The target was a response regulator receiver domain-containing protein from Bacillaceae, with this sequence: MNSLTVALIEDEPSHATLMDYHLKQIGVTVHLYTSGQAYLQEMDTFSNQLVIISDQIYAEQITDFVSELEKRSSVPMLIMTTGRQERVQTTTITIEYLHKPFSIHKFRQSVSAFLDDTLITI

The starting binder was a nanobody of 125 residues: EVQLVESGGGLVQPGGSLRLSCAASGVSISNNIMGWFRQAPGKGREFVATHPTDDIETRTNYADSVKGRFTISRDNAGNSVYLQMNSLRAEDTAVYYCLFIDLERDEDFDDVIYWGQGTQVTVSS

Structure prediction before any mutation:
Amino acid sequence: MNSLTVALIEDEPSHATLMDYHLKQIGVTVHLYTSGQAYLQEMDTFSNQLVIISDQIYAEQITDFVSELEKRSSVPMLIMTTGRQERVQTTTITIEYLHKPFSIHKFRQSVSAFLDDTLITI
Amino acid sequence: EVQLVESGGGLVQPGGSLRLSCAASGVSISNNIMGWFRQAPGKGREFVATHPTDDIETRTNYADSVKGRFTISRDNAGNSVYLQMNSLRAEDTAVYYCLFIDLERDEDFDDVIYWGQGTQVTVSS
């Protein structure tokens, strides 16, 4: 049985705890990172199906992170955002946005939508 | 009203032990996440340990820096969570905070996360 893997990039510890719990409940393997750089250092050794990141961690740097990532990967991204107007420009990475504030139910739905072509568990 | 009251902090020598307690009121800890976090002076709050719901003992998590030295446990009848801290080091000096996450409400993250006021642990000769 192949396990689906999600990278979660979040430095606020209580939010990471809550998201990690719910992701595991829908049956995916979670790799937690507290920075985009930590993810970039390890990404070649893992096969992730989704990268989840808050733009608040990288308010000034999310575009730079996506630029670095798309040189090496086309893994889709879910960006949790407070309503920035400009979309990150990319031609190779599918990006969806989840606008804060959002409920736990909405978080779970958004993740499951990315995974629906391979597995919807719960 | 959810309230979390930590106790058991204090001054202890390196290599010593302390046991922290967190009594919850206004909510049942059963079926919800309890945890411990700490904050050293001038630093952000750092994860220490989480204890999942009653049904998932194997998902207890520890920070690498405390594995093998700290043990989180809970007493659902007494509505309390504990942190047994052994082999204490100077680096463990911090304010320790109890965390409760309400898994039974479908709301914004910040509306289901509750913190205690903290208890000071000082490890010093």

The site combined a helical stretch of the target, from P13 to Q25, with the loop and helix running from K100 to F107. The nanobody's CDR3 supplied most of the contacts, its F109 nestling among target H15, L18, M19, F102, I104 and F107. Nearby, binder I33 and L103 lay against target Y21.

Residues are numbered sequentially along each chain, without an antibody numbering scheme. All structures and binding effects described here were predicted by computation, and none was measured. Each candidate was compared with the parent sequence, meaning the best design up to that point.

The first candidate carried R59→N + E107→D, and predicted binding was about the same. In CDR2, position 59 gave up a faint contact with target Q25. In CDR3, D107 formed a hydrogen bond between its backbone and that of target I104. Together they brought no net gain, so the starting design remained the parent.

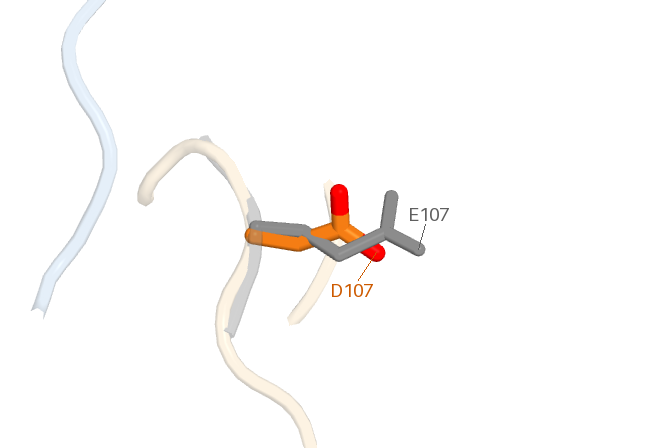
E107→D, with the old side chain gray and the new one orange; target residues, blue in these close-ups, are too distant to be drawn here. Here and below, any dashes link polar atoms that lie close in one sampled model; a bond that most other predictions lack is treated as absent in the text.

With F109→L, predicted binding also held level. Leucine kept the phenylalanine's contacts except for target F107, while binder P52 gained contact with target Y21 and binder D106 hydrogen-bonded to target S103. An aromatic ring seemed dispensable at 109.

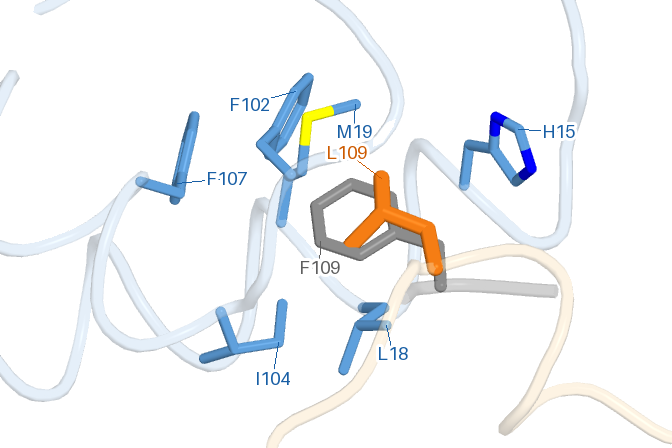
F109→L among target H15, L18, M19, F102, I104 and F107.

The pair I101→V + F109→Y was predicted to bind worse. The shorter valine kept target L18 but lost T17. Tyrosine hydrogen-bonded to target K100 while losing I104 and F107, and binder D106 lost its bond to the target I104 backbone. The new polar contact may not have repaid the lost packing, though neither change could be blamed individually.

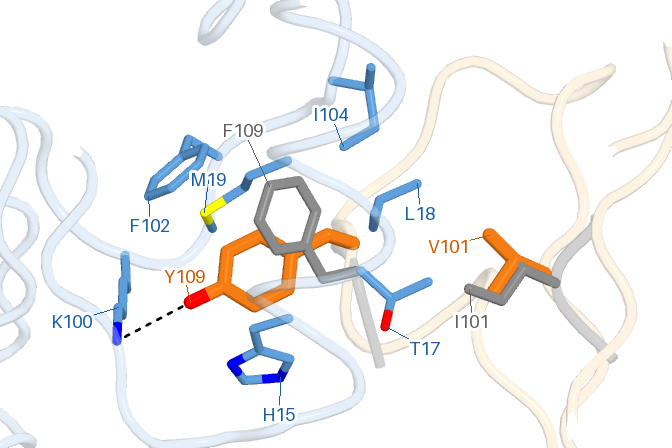
I101→V + F109→Y with target H15, T17, L18, M19, K100, F102 and I104.

On its own, E107→D made no real difference to predicted binding. Both acidic side chains only grazed target F102, S103 and I104, so their length probably mattered little.

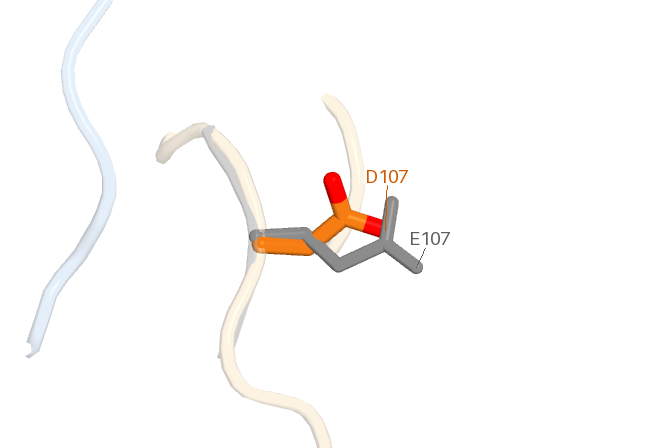
E107→D, with no target residue near enough to be drawn.

F109→Q left predicted binding essentially unchanged. The polar glutamine packed only against target H15, abandoning the hydrophobic residues that phenylalanine had reached. One might have expected a penalty, and the contacts did not explain its absence.

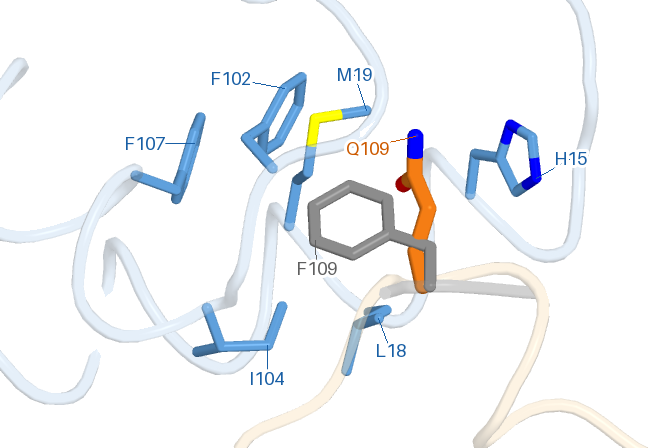
F109→Q beside target H15, L18, M19, F102, I104 and F107.

Predicted binding was weaker for E107→Y + V112→S. Both CDR3 positions had only brushed the target, and both lost their light contact with its I104. Replacing valine with serine may have removed useful hydrophobic surface near target L18, or tyrosine may have suited the loop poorly. The pair could not distinguish these possibilities.

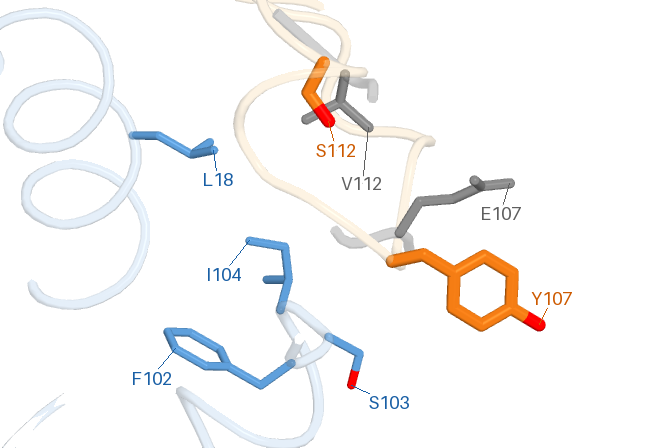
E107→Y + V112→S near target L18, F102, S103 and I104.

The candidate with I33→V + L99→F was predicted to bind far worse. In the parent, I33 in CDR1 had rested on target Y21, and L99 in CDR3 had just reached target S14. Afterward the complex could not be modelled with confidence, so there were no reliable new contacts to read. Shrinking one side chain while enlarging the other may have upset the fit against the helix.

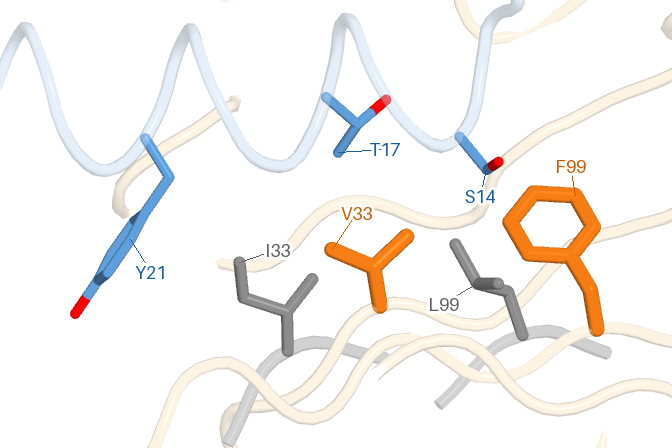
I33→V + L99→F with target S14, T17 and Y21.

F109→T gave much the same predicted binding as the parent. The small, branched threonine retained target L18, F102 and I104 and made a backbone-to-backbone hydrogen bond with F102. Binder L99 gained packing on target S14, while binder D106 lost its bond to the target I104 backbone. Gains and losses perhaps cancelled, and the starting design was still the parent.

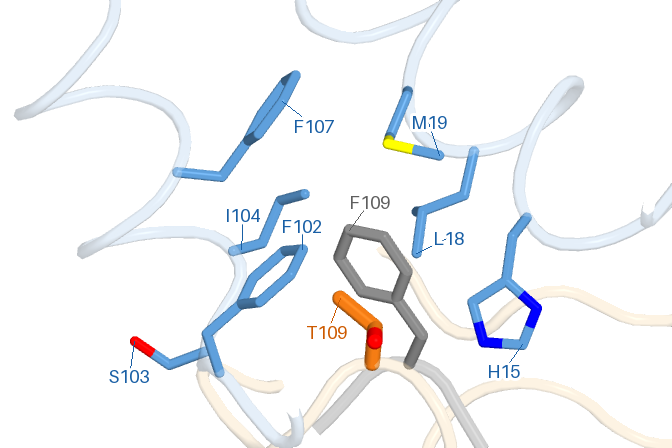
F109→T among target H15, L18, M19, F102, S103, I104 and F107.

With I33→L, predicted binding was stronger. Isoleucine had packed on target Y21, whereas leucine also reached T17, one helical turn away. Binder E107 gained a backbone hydrogen bond with target I104 as well. The two side chains are equally large but branch differently, so a better fit along the helix was a plausible reason. This candidate became the parent sequence.

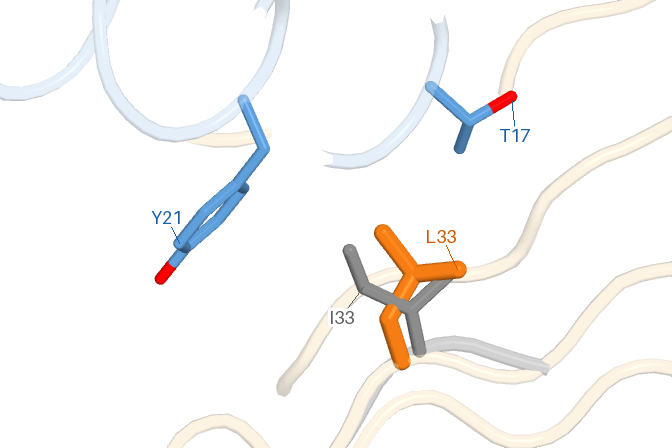
I33→L beside target T17 and Y21.

Next came E57→L + F109→H, which was predicted to bind worse. L57 in CDR2 gained only a glancing contact with target Q25. H109 kept target H15 and F102, reached K100 and hydrogen-bonded to the F102 backbone, but left L18, M19 and I104. Binder V112 picked up target L18. Lost hydrophobic packing was a doubtful explanation by itself, since glutamine at 109 had shed those contacts harmlessly, and L57 may have contributed.

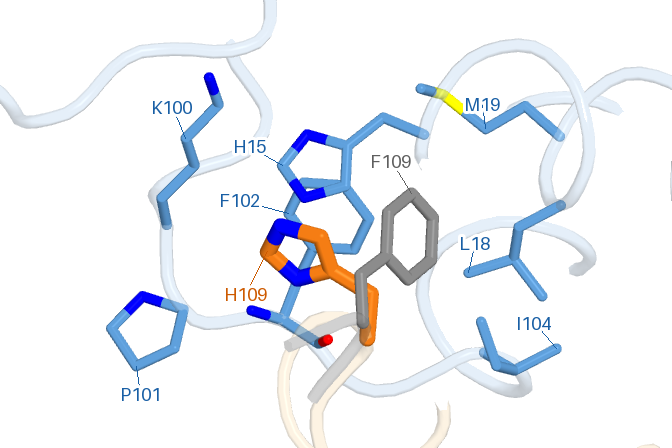
F109→H with target H15, L18, M19, K100, P101, F102 and I104.

I56→R had no appreciable effect on predicted binding. Neither residue at this CDR2 position made a lasting contact with the target, which probably explained why a new positive charge was tolerated.

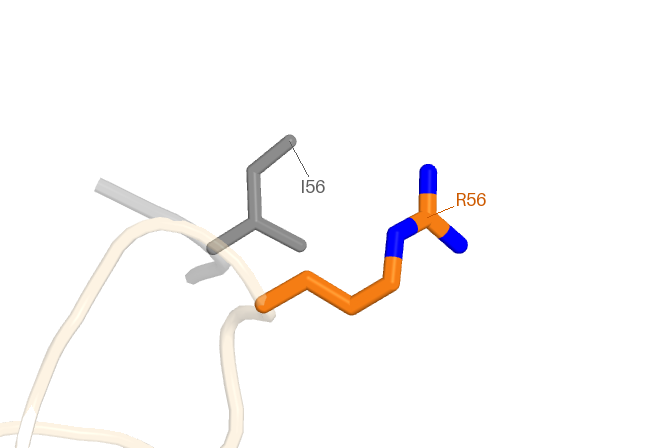
I56→R, with no target residue close enough to appear.

Tried on the L33 parent, E107→D again left predicted binding where it was. Glutamate and aspartate made the same hydrogen bond to target I104. Because that bond joined two backbones, it needed neither side chain in particular.

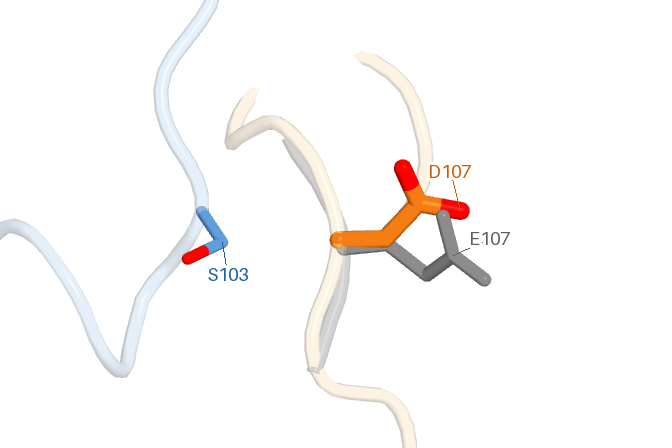
E107→D near target S103.

For T58→V, predicted binding stayed about level. Threonine had made no persistent contact, and the similarly shaped valine just skimmed target Y21 and Q25. That was apparently too little to matter, and the change was not kept.

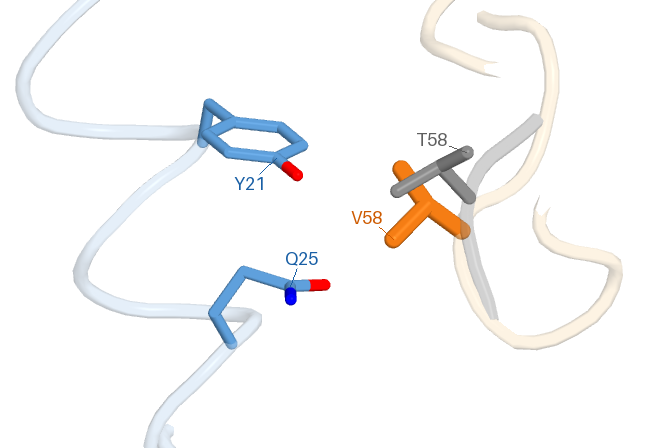
T58→V near target Y21 and Q25.

D108→Y was predicted to bind better. In this parent, the CDR3 aspartate had only light contact with target P101, F102 and S103. Tyrosine packed against target K100, P101 and F102. A broad aromatic ring can cover proline and the hydrocarbon part of lysine, which likely suited this loop better than a short carboxylate did. The gain came even though binder I101 lost target T17 and binder F109 lost target F107. The new parent carried both L33 and Y108.

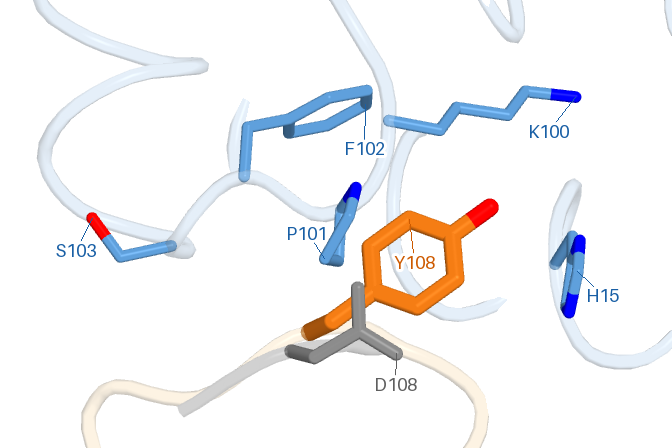
D108→Y with target H15, K100, P101, F102 and S103.

Predicted binding was stronger with L33→I + P52→I. Position 33 returned to its original isoleucine, which now reached both target T17 and Y21, as leucine had. In CDR2, I52 took over proline's packing on Y21. Binder D54 newly packed against that tyrosine and hydrogen-bonded to it, and binder L99 settled against target S14.

Removing proline may have let CDR2 close around the tyrosine, although the two changes were not separated on this parent. Both were carried forward, along with Y108.

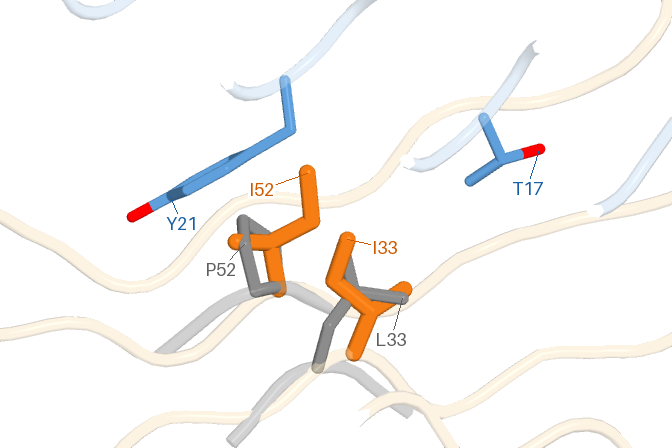
L33→I + P52→I beside target T17 and Y21.

After I33→H, predicted binding was far weaker. Histidine kept target T17 but lost Y21. The effects extended into CDR3, where D106 lost its bond to the target I104 backbone and Y108 lost target K100, though F109 gained target S103. A flat, polar ring probably could not fill the space against Y21 as isoleucine or leucine did. The parent kept I33.

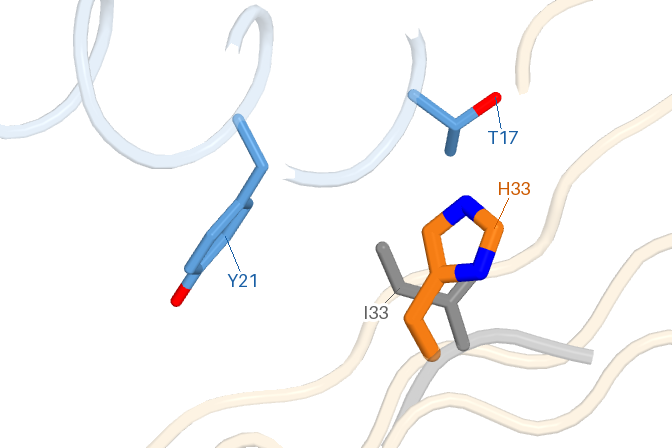
I33→H beside target T17 and Y21.

The combination E104→N + F109→L was predicted to bind about as well as the parent. Binder position 104 had no sustained target contact before or after. L109 matched phenylalanine's packing on target H15, L18, M19, F102 and I104, while binder Y108 lost target K100. Leucine again appeared an adequate substitute, and the parent stayed as it was.

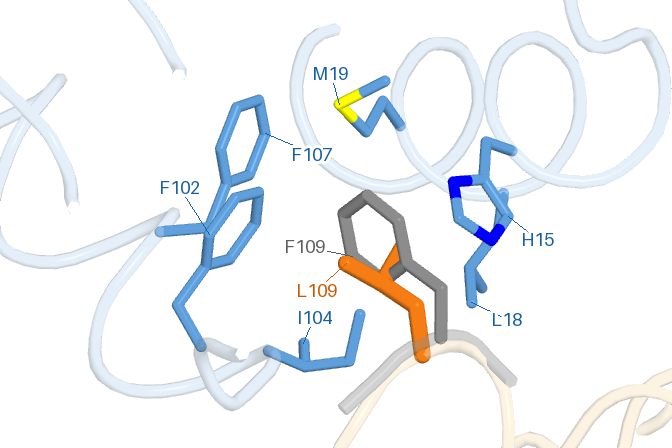
F109→L among target H15, L18, M19, F102, I104 and F107.

The best design overall was therefore the one produced by L33→I + P52→I: EVQLVESGGGLVQPGGSLRLSCAASGVSISNNIMGWFRQAPGKGREFVATHITDDIETRTNYADSVKGRFTISRDNAGNSVYLQMNSLRAEDTAVYYCLFIDLERDEYFDDVIYWGQGTQVTVSS

It differed from the start only by P52→I + D108→Y, yet it was predicted to bind far better, with a confidently modelled interface.

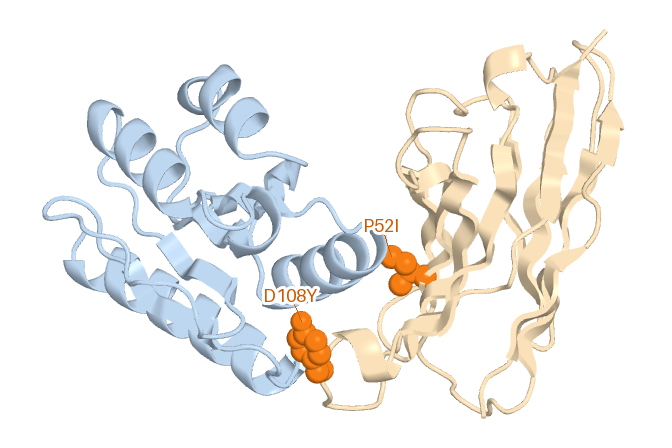
The whole final complex, with the target pale blue, the binder pale orange and the side chains that differ from the start as orange spheres.

So what did this target want from a binder? Around its T17 and Y21, the predictions favored aliphatic packing: isoleucine or leucine at binder position 33, supported in the best design by I52, I101 and L103, with D54 hydrogen-bonding to the tyrosine. Over the target's K100, P101 and F102, they favored tyrosine over aspartate at binder position 108.

The best model also retained binder D106 bonding to the backbone of target I104 and H105, and binder D110 bonding to target H15. Binder F37, L99, I113 and W115 covered target P13 and S14. Apart from L99, these were never varied, so their individual worth remained untested. Binder position 109 was central but forgiving, accepting leucine, glutamine or threonine without predicted gain. Single changes at binder positions 56, 58 and 107 offered nothing either.

Above all, the predictions argued against histidine at binder position 33 and against I33→V + L99→F. They also disfavored I101→V + F109→Y, E107→Y + V112→S and E57→L + F109→H, each as a pair. They favored close packing on both target Y21 and the loop around target P101, whereas an extra hydrogen bond was no guarantee of stronger predicted binding.